Single substitutions in a nanobody designed against a Burkholderiaceae NUdiX hydrolase

The target is a NUdiX hydrolase from Burkholderiaceae: MKERATILCRRANKILLVTRPRSRWALPGGTIHSGESPLDAARRELYEETRLDGIALHYAFLFGGLSKRHHVFIADVPRGCKAIASNEITSCRWFGRRRFETLAVSVPTRKIIELVTKMAAG

The starting binder is a nanobody (VHH) of 126 residues: QVQLVESGGGSVQAGGSLRLSCAASGNTSGINIAGWFRQAPGKEREGVAALFTRLRISYYADSVKGRFTVSLDNAKNTVYLQMNSLKPEDTALYYCAADEVIYGDGYLEEKDYKYWGQGTQVTVSA

In silico complex, binder last:
């Protein structure tokens, strides 16, 4: 079972998503390396993909998908911090609730966001 | 590793209230979700409420929304189910459950919970 660090970045009621070529939008994140803590992986992946650095990350929960476990972290990003698509990322953008409902997102991303915001759950 | 013990069950007339407690012991630091389930005679066990322990986000079965409230006291490692406006249909053996892993659409599904208590009886008379 692959272990992943996944970061839900929030700013002014919007959530940061990233995309790779020909891929659905997803939360920033990636595989936790051998010997690496979930928190360190979250910081590394966030920086590698979005250049966000120095943002406090708060552990939220462990989310179980079909083949992967996501160590989910929440980051409240100050308005002065700019996210810049980097590494393998084609675009990174902030999406509000209305846009998210129609956006093509990965299944884990949709479920994690819905759990945290209670968007689709009762 | 984790042991759950329910208490607070009993008999009450319709319209009454009860508060169930679920005391957790053992290695509880990794628990990310707690849930309440119930099993009425002759029926399958069904999910009632769930609580994300760190974010304090709660979910409820439609049949109990507005009447039941789940909460957590971290200092006591205890999850509560406050049951108000009780109906005869709420009569059941109530179980506490917990897990380290949260599954997206399975937080009211018993297959998604690893640790279970032995249950406490709630009886609501007309």
């Amino acid at each position: 079972m692959k272990e992943r660090a996944t970061i839900l970045c929030r700013r002014a009621n919007k959530i940061l998503l990233v995309t790779r070529p020909r891929s659905r939008w997803a939360l920033p994140g990636g595989t936790i390396h051998s010997g690496e803590s979930p928190l360190d992986a979250a910081r590394r992946e966030l920086y590698e993909e979005t250049r966000l650095d120095g943002i406090a990350l708060h552990y939220a929960f462990l989310f179980g998908g079909l083949s992967k476990r996501h160590h989910v972290f929440i980051a409240d990003v100050p308005r002065g911090c700019k996210a810049i698509a980097s590494n393998e990322i084609t675009s990174c953008r902030w999406f509000g609730r209305r846009r998210f409902e129609t956006l093509a997102v990965s299944v884990p991303t949709r479920k994690i966001i819905e759990l945290v915001t209670k968007m689709a759950a009762g | 590793q984790v042991q759950l013990v329910e208490s607070g069950g009993g008999s009450v007339q319709a319209g009454g209230s009860l508060r169930l407690s679920c005391a957790a012991s053992g290695n509880t630091s990794g628990i990310n979700i707690a849930g309440w389930f119930r099993q009425a005679p002759g029926k399958e066990r069904e999910g009632v409420a769930a609580l994300f322990t760190r974010l304090r986000i709660s979910y409820y079965a439609d049949s109990v929304k507005g009447r039941f409230t789940v909460s957590l006291d971290n200092a006591k490692n205890t999850v509560y189910l406050q049951m108000n406006s009780l109906k005869p249909e709420d009569t059941a053996l109530y179980y506490c459950a917990a897990d380290e892993v949260i599954y997206g659409d399975g937080y009211l599904e018993e297959k998604d919970y690893k640790y279970w208590g032995q249950g406490t009886q709630v009886t609501v008379s007309a």

The site on the target combines strand residues (Tyr59 to Gly64, Arg69 and Ile74), helix residues (Lys111, Leu115 and Val116) and the loop residue Lys118. Residues are numbered sequentially along each chain, not by an antibody scheme, and both chains have a Tyr59. All structures and binding effects described here are computed, and experiments would be required to confirm them. Each variant carries one substitution and is compared with the reference, the best design so far, which is initially the starting binder.

Changing binder tyrosine 103 to asparagine, in CDR3, is predicted to weaken binding. The tyrosine lies against target Gly64, whereas asparagine only grazes Phe63 and Gly64, and the hydrogen bond from binder Asn32 to target Tyr59 is also lost. Glycine leaves the strand backbone exposed, and a broad ring probably covers that surface better than a small amide.

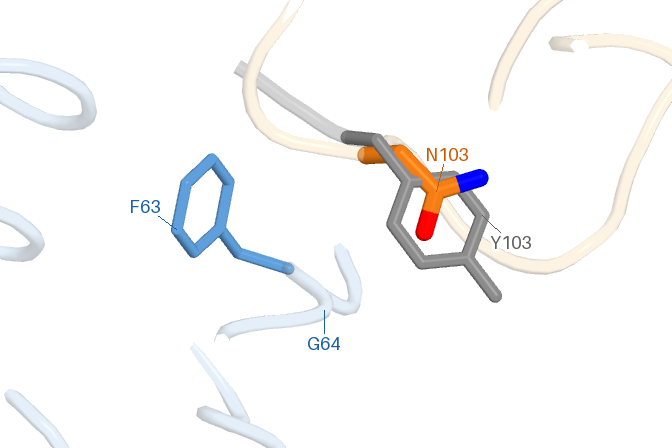
Binder tyrosine 103 to asparagine near target Phe63 and Gly64, with the old side chain in gray, the new one in orange and target residues in blue. Only one of the repeated predictions is pictured each time, with dashes for its possible hydrogen bonds; some don't hold up in repeat predictions, and the text doesn't count them.

Substitution of binder glutamate 100 to isoleucine, also in CDR3, is expected to hurt badly. Glu100 makes only marginal contact with target Leu62, yet the variant cannot be placed on the target with confidence. So faint a contact does not explain so large an effect.

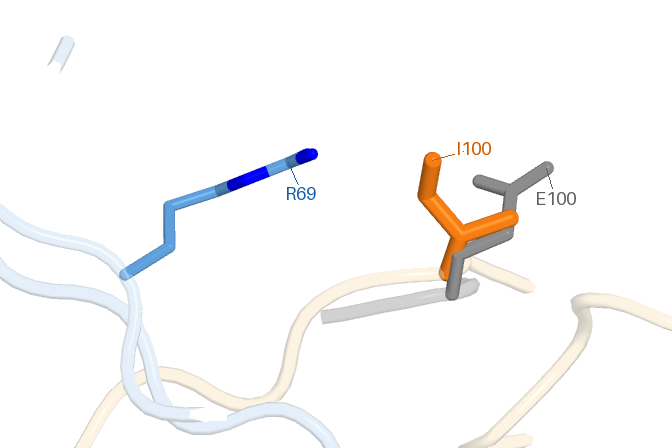
Binder glutamate 100 to isoleucine, shown with target Arg69.

In the binder's CDR2, arginine 54 to glycine is predicted to be strongly deleterious. Arg54 rests against target Tyr59 and Ala60, and no reliable bound arrangement emerges without it. Glycine removes the side-chain surface and makes the backbone more flexible, either of which could contribute.

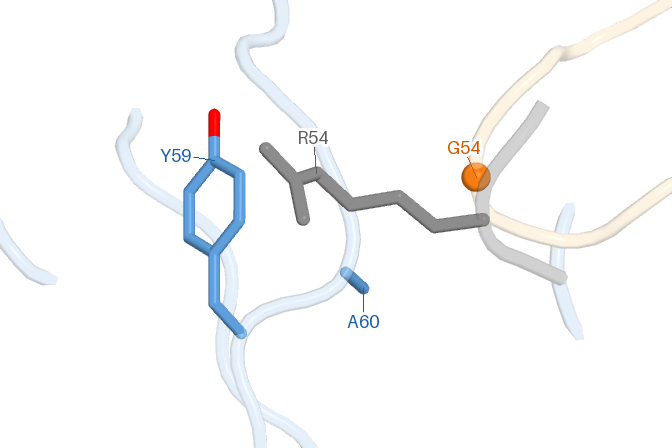
Binder arginine 54 to glycine, beside target Tyr59 and Ala60.

The CDR1 substitution asparagine 32 to glutamate is predicted to weaken binding greatly. Binder Asn32 hydrogen-bonds to target Tyr59 and sits against Phe61, while the variant yields no dependable complex. Glutamate is longer, charged and unable to donate a side-chain hydrogen bond, which may suit this aromatic patch poorly.

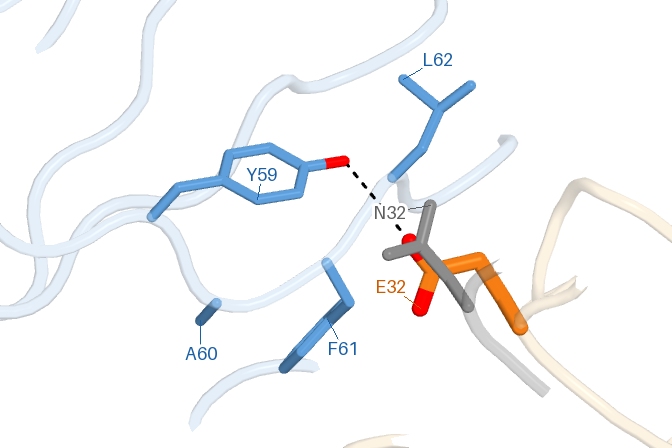
Binder asparagine 32 to glutamate, with target Tyr59, Ala60, Phe61 and Leu62.

Changing binder aspartate 105 to arginine, in CDR3, is expected to hurt. Asp105 lies just within reach of target Lys111, whereas arginine finds no stable partner. Binder Ile57 gains contact with target Met119, and the backbone of binder Gly104 gains a hydrogen bond to Lys111, but these do not compensate. Replacing a negative charge with a positive one near the lysine is a plausible cause.

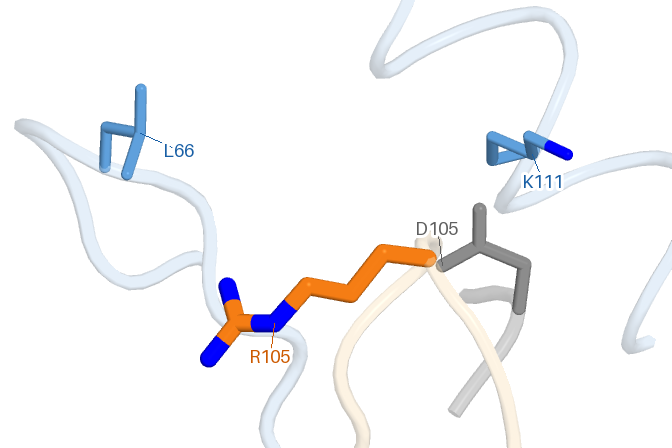
Binder aspartate 105 to arginine, with target Leu66 and Lys111.

Binder tyrosine 103 to glutamine is predicted to be deleterious. As with asparagine, close contact with target Gly64 gives way to a light touch on Phe63 and Gly64. The Asn32 hydrogen bond of the binder is not lost this time, so the missing ring is the likelier common reason that both amides fall short.

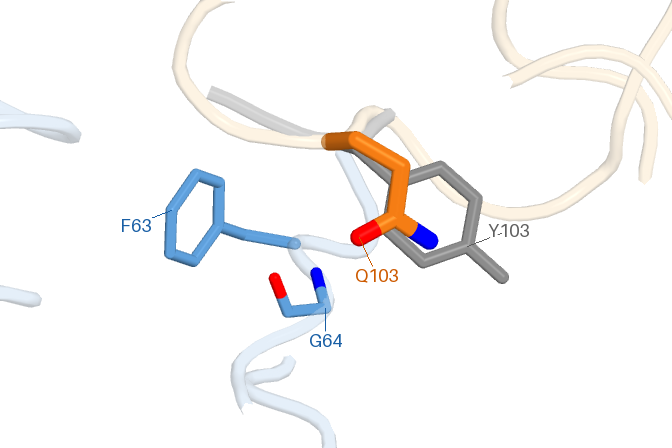
Binder tyrosine 103 to glutamine, next to target Phe63 and Gly64.

In CDR2, leucine 55 to alanine is expected to hurt severely. Binder Leu55 fits against target Ala60 and Phe61, and the alanine variant has no convincing binding mode. A methyl group probably cannot fill the nonpolar space that leucine occupies over the strand.

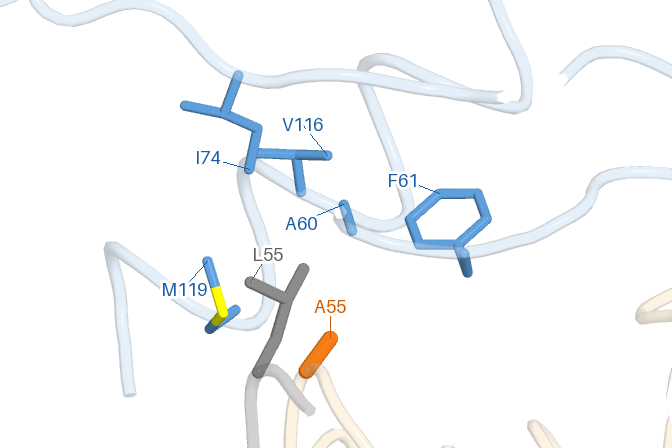
Binder leucine 55 to alanine, with target Ala60, Phe61, Ile74, Val116 and Met119.

Changing binder tyrosine 107 to leucine, in CDR3, is predicted to strengthen binding. Both side chains press against target Leu115, and the gain comes even though binder Tyr59 loses its contact with target Lys118. A compact aliphatic group may fit the helix better than a hydroxyl-bearing ring, although the contacts alone do not establish this. The Leu107 variant becomes the reference.

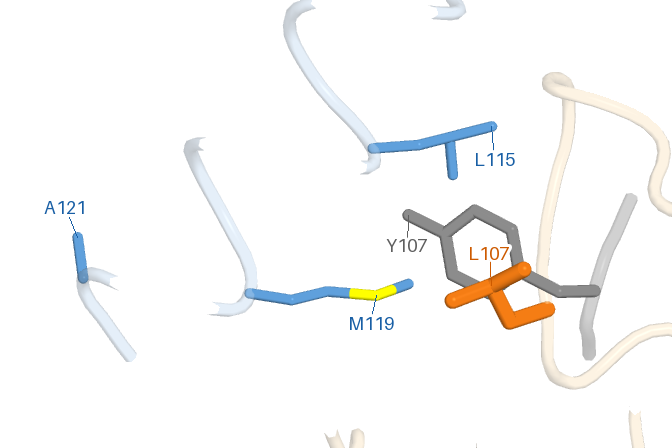
Binder tyrosine 107 to leucine, with target Leu115, Met119 and Ala121.

Binder asparagine 32 to leucine is predicted to be highly deleterious. Leucine is close to asparagine in size but cannot make its hydrogen bond to target Tyr59, and no trustworthy complex is obtained. Together with the glutamate result, this suggests that the position needs a small, neutral, polar group, despite the nearby hydrophobic ring of target Phe61.

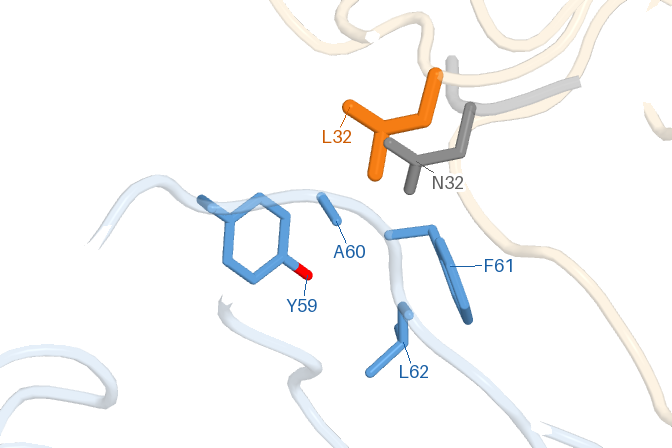
Binder asparagine 32 to leucine, with target Tyr59, Ala60, Phe61 and Leu62.

The CDR3 substitution isoleucine 102 to valine is expected to help. Binder Val102 keeps the contact with target Phe61 and the backbone-to-backbone hydrogen bonds with Leu62 and Gly64, while binder Tyr59 gains a hydrogen bond to the backbone of target Glu114. Isoleucine and valine are both beta-branched and suit an extended backbone, so the smaller one may preserve the pairing while seating more easily. Val102 joins Leu107 in the reference.

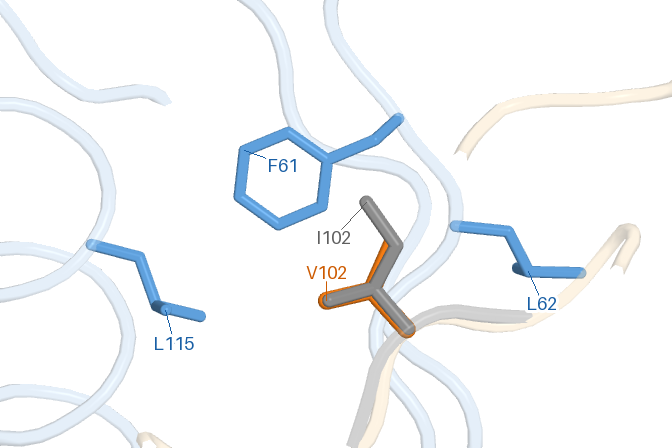
Binder isoleucine 102 to valine, with target Phe61, Leu62 and Leu115.

Changing binder tyrosine 59 to threonine, in CDR2, is predicted to weaken binding. In the current reference, this tyrosine hydrogen-bonds to the backbone of target Glu114 and Leu115 and leans on Lys118, whereas threonine merely brushes Met119. Binder Ile57 and Ser58 also lose their interactions with Lys118, and binder Asn32 loses its hydrogen bond to target Tyr59. Threonine appears too short to reach the target backbone, which may loosen the neighboring residues as well.

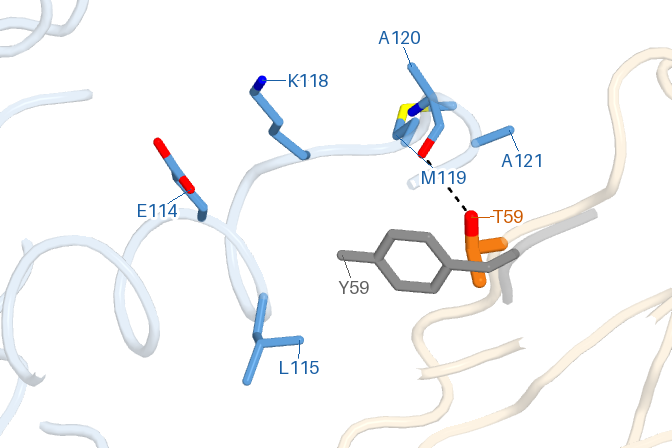
Binder tyrosine 59 to threonine, with target residues including Glu114, Leu115, Lys118 and Met119.

Binder leucine 107 to tryptophan is expected to hurt. Leucine sits firmly against target Leu115, but tryptophan only skims Leu115 and Ala121, and the hydrogen bond between binder Asn32 and target Tyr59 disappears. With leucine favored over both tyrosine and tryptophan, this spot seems to accommodate a moderate aliphatic side chain better than a bulky ring.

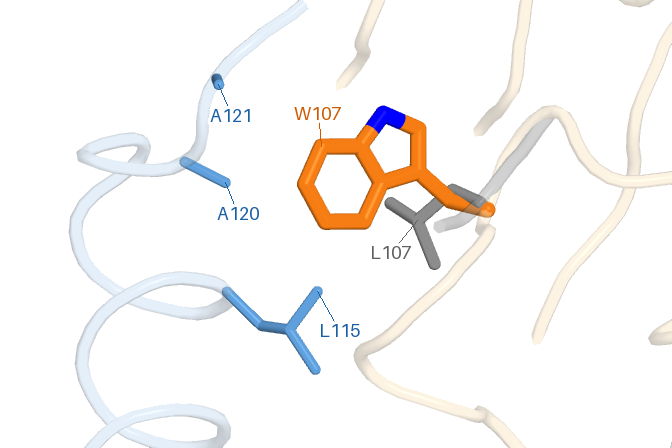
Binder leucine 107 to tryptophan, with target Leu115, Ala120 and Ala121.

In CDR2, phenylalanine 52 to leucine is predicted to be beneficial. Binder Phe52 contacts target Phe61 and Leu115 in the reference, and leucine retains only Phe61. Meanwhile, binder Leu55 gains contact with target Val116, and binder Tyr59 gives up its hydrogen bond to target Glu114. The smaller side chain may let the loop settle more closely onto the hydrophobic surface, outweighing the losses. Leu52 is carried forward with Val102 and Leu107.

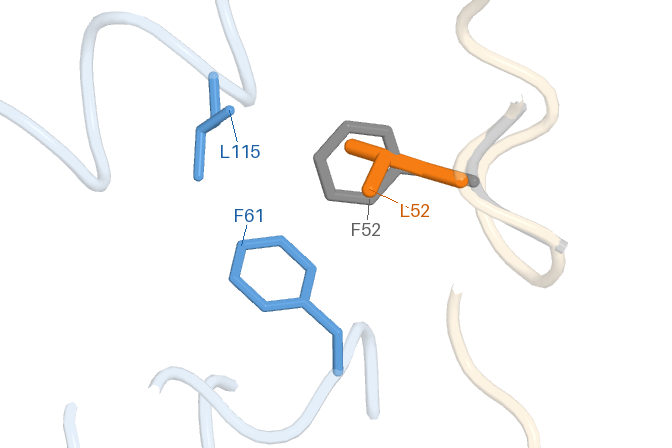
Binder phenylalanine 52 to leucine, with target Phe61 and Leu115.

Changing binder arginine 54 to proline is predicted to weaken binding greatly. Proline still meets target Ala60 but lacks arginine's contact with target Tyr59. It also restricts the backbone and removes an amide hydrogen, so strain in CDR2 may add to the cost.

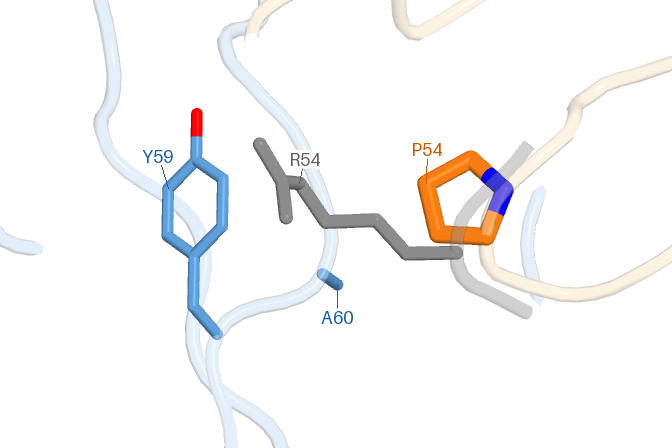
Binder arginine 54 to proline, beside target Tyr59 and Ala60.

Binder arginine 54 to glycine, now made in the current reference, is expected to hurt. Glycine loses the contact with target Tyr59 and scarcely reaches Ala60, and binder Asn32 no longer hydrogen-bonds to that tyrosine. The penalty is less severe than in the starting binder, perhaps because the rest of the interface now fits better. The glycine and proline results both point to a role for a side chain long enough to lie against target Tyr59.

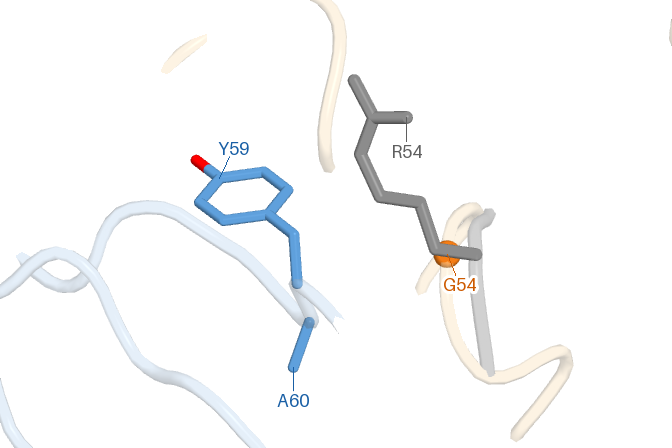
Binder arginine 54 to glycine, shown with target Tyr59 and Ala60.

Binder tyrosine 59 to tryptophan is predicted to be roughly neutral. The hydrogen bond to the backbone of target Leu115 is replaced by packing against Leu115 and Lys118, and binder Leu52 also gains contact with Leu115. The added surface plausibly offsets the lost bond, which threonine could not do. The reference keeps its tyrosine.

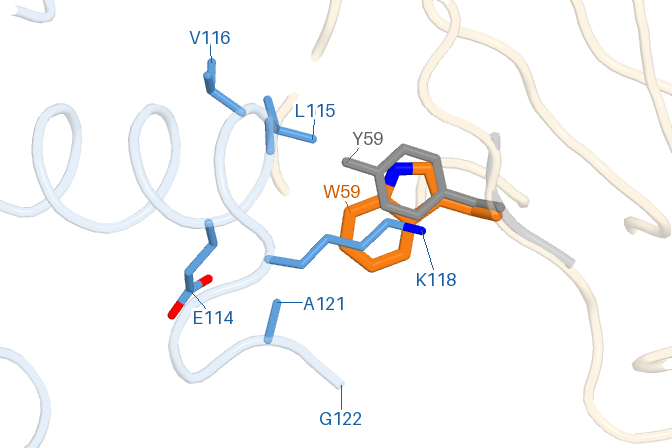
Binder tyrosine 59 to tryptophan, with target residues including Glu114, Leu115, Val116 and Lys118.

The best design overall combines phenylalanine 52 to leucine, isoleucine 102 to valine and tyrosine 107 to leucine. It is predicted to bind far better than the starting binder, and its interface is modelled with confidence.

Its sequence is: QVQLVESGGGSVQAGGSLRLSCAASGNTSGINIAGWFRQAPGKEREGVAALLTRLRISYYADSVKGRFTVSLDNAKNTVYLQMNSLKPEDTALYYCAADEVVYGDGLLEEKDYKYWGQGTQVTVSA

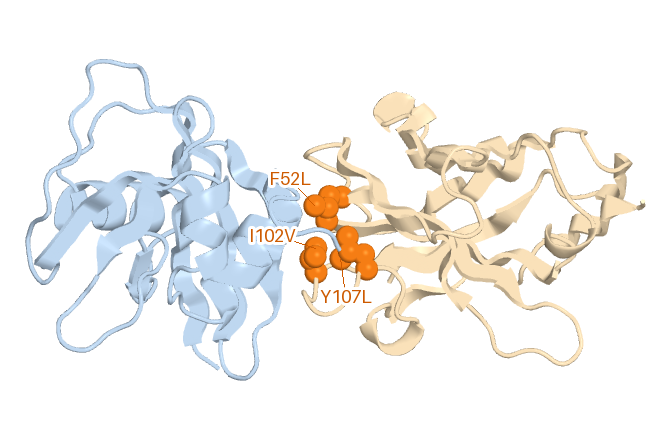
The whole final complex, with the target in pale blue, the binder in pale orange and the side chains that differ from the start as orange spheres.

Along the target strand, the predictions favor a binder whose CDR3 pairs backbone to backbone with target Leu62 and Gly64 through position 102, where valine is preferred to isoleucine. On either side, binder Val101 covers Leu62 and the ring of binder Tyr103 covers Gly64. Target Tyr59 is best served by a hydrogen bond from the small amide of binder Asn32 and by contact with the long side chain of binder Arg54.

Across the hydrophobic surface formed by target Ala60, Phe61, Leu115 and Val116, the predictions favor leucine at binder positions 52, 55 and 107. Near target Leu115 and Lys118, they favor a large aromatic residue at binder position 59, either tyrosine or tryptophan, alongside packing from binder Ile57 and a backbone hydrogen bond from binder Ser58. Aspartate suits binder position 105, where it forms a salt bridge with target Lys111 in the final model.

The binder changes expected to hurt most are glutamate or leucine at 32, glycine or proline at 54, alanine at 55 and isoleucine in place of Glu100, despite that glutamate's minimal contact with the target. The predictions also argue against threonine at 59, amides at 103, charge reversal at 105 and bulky rings at 52 and 107.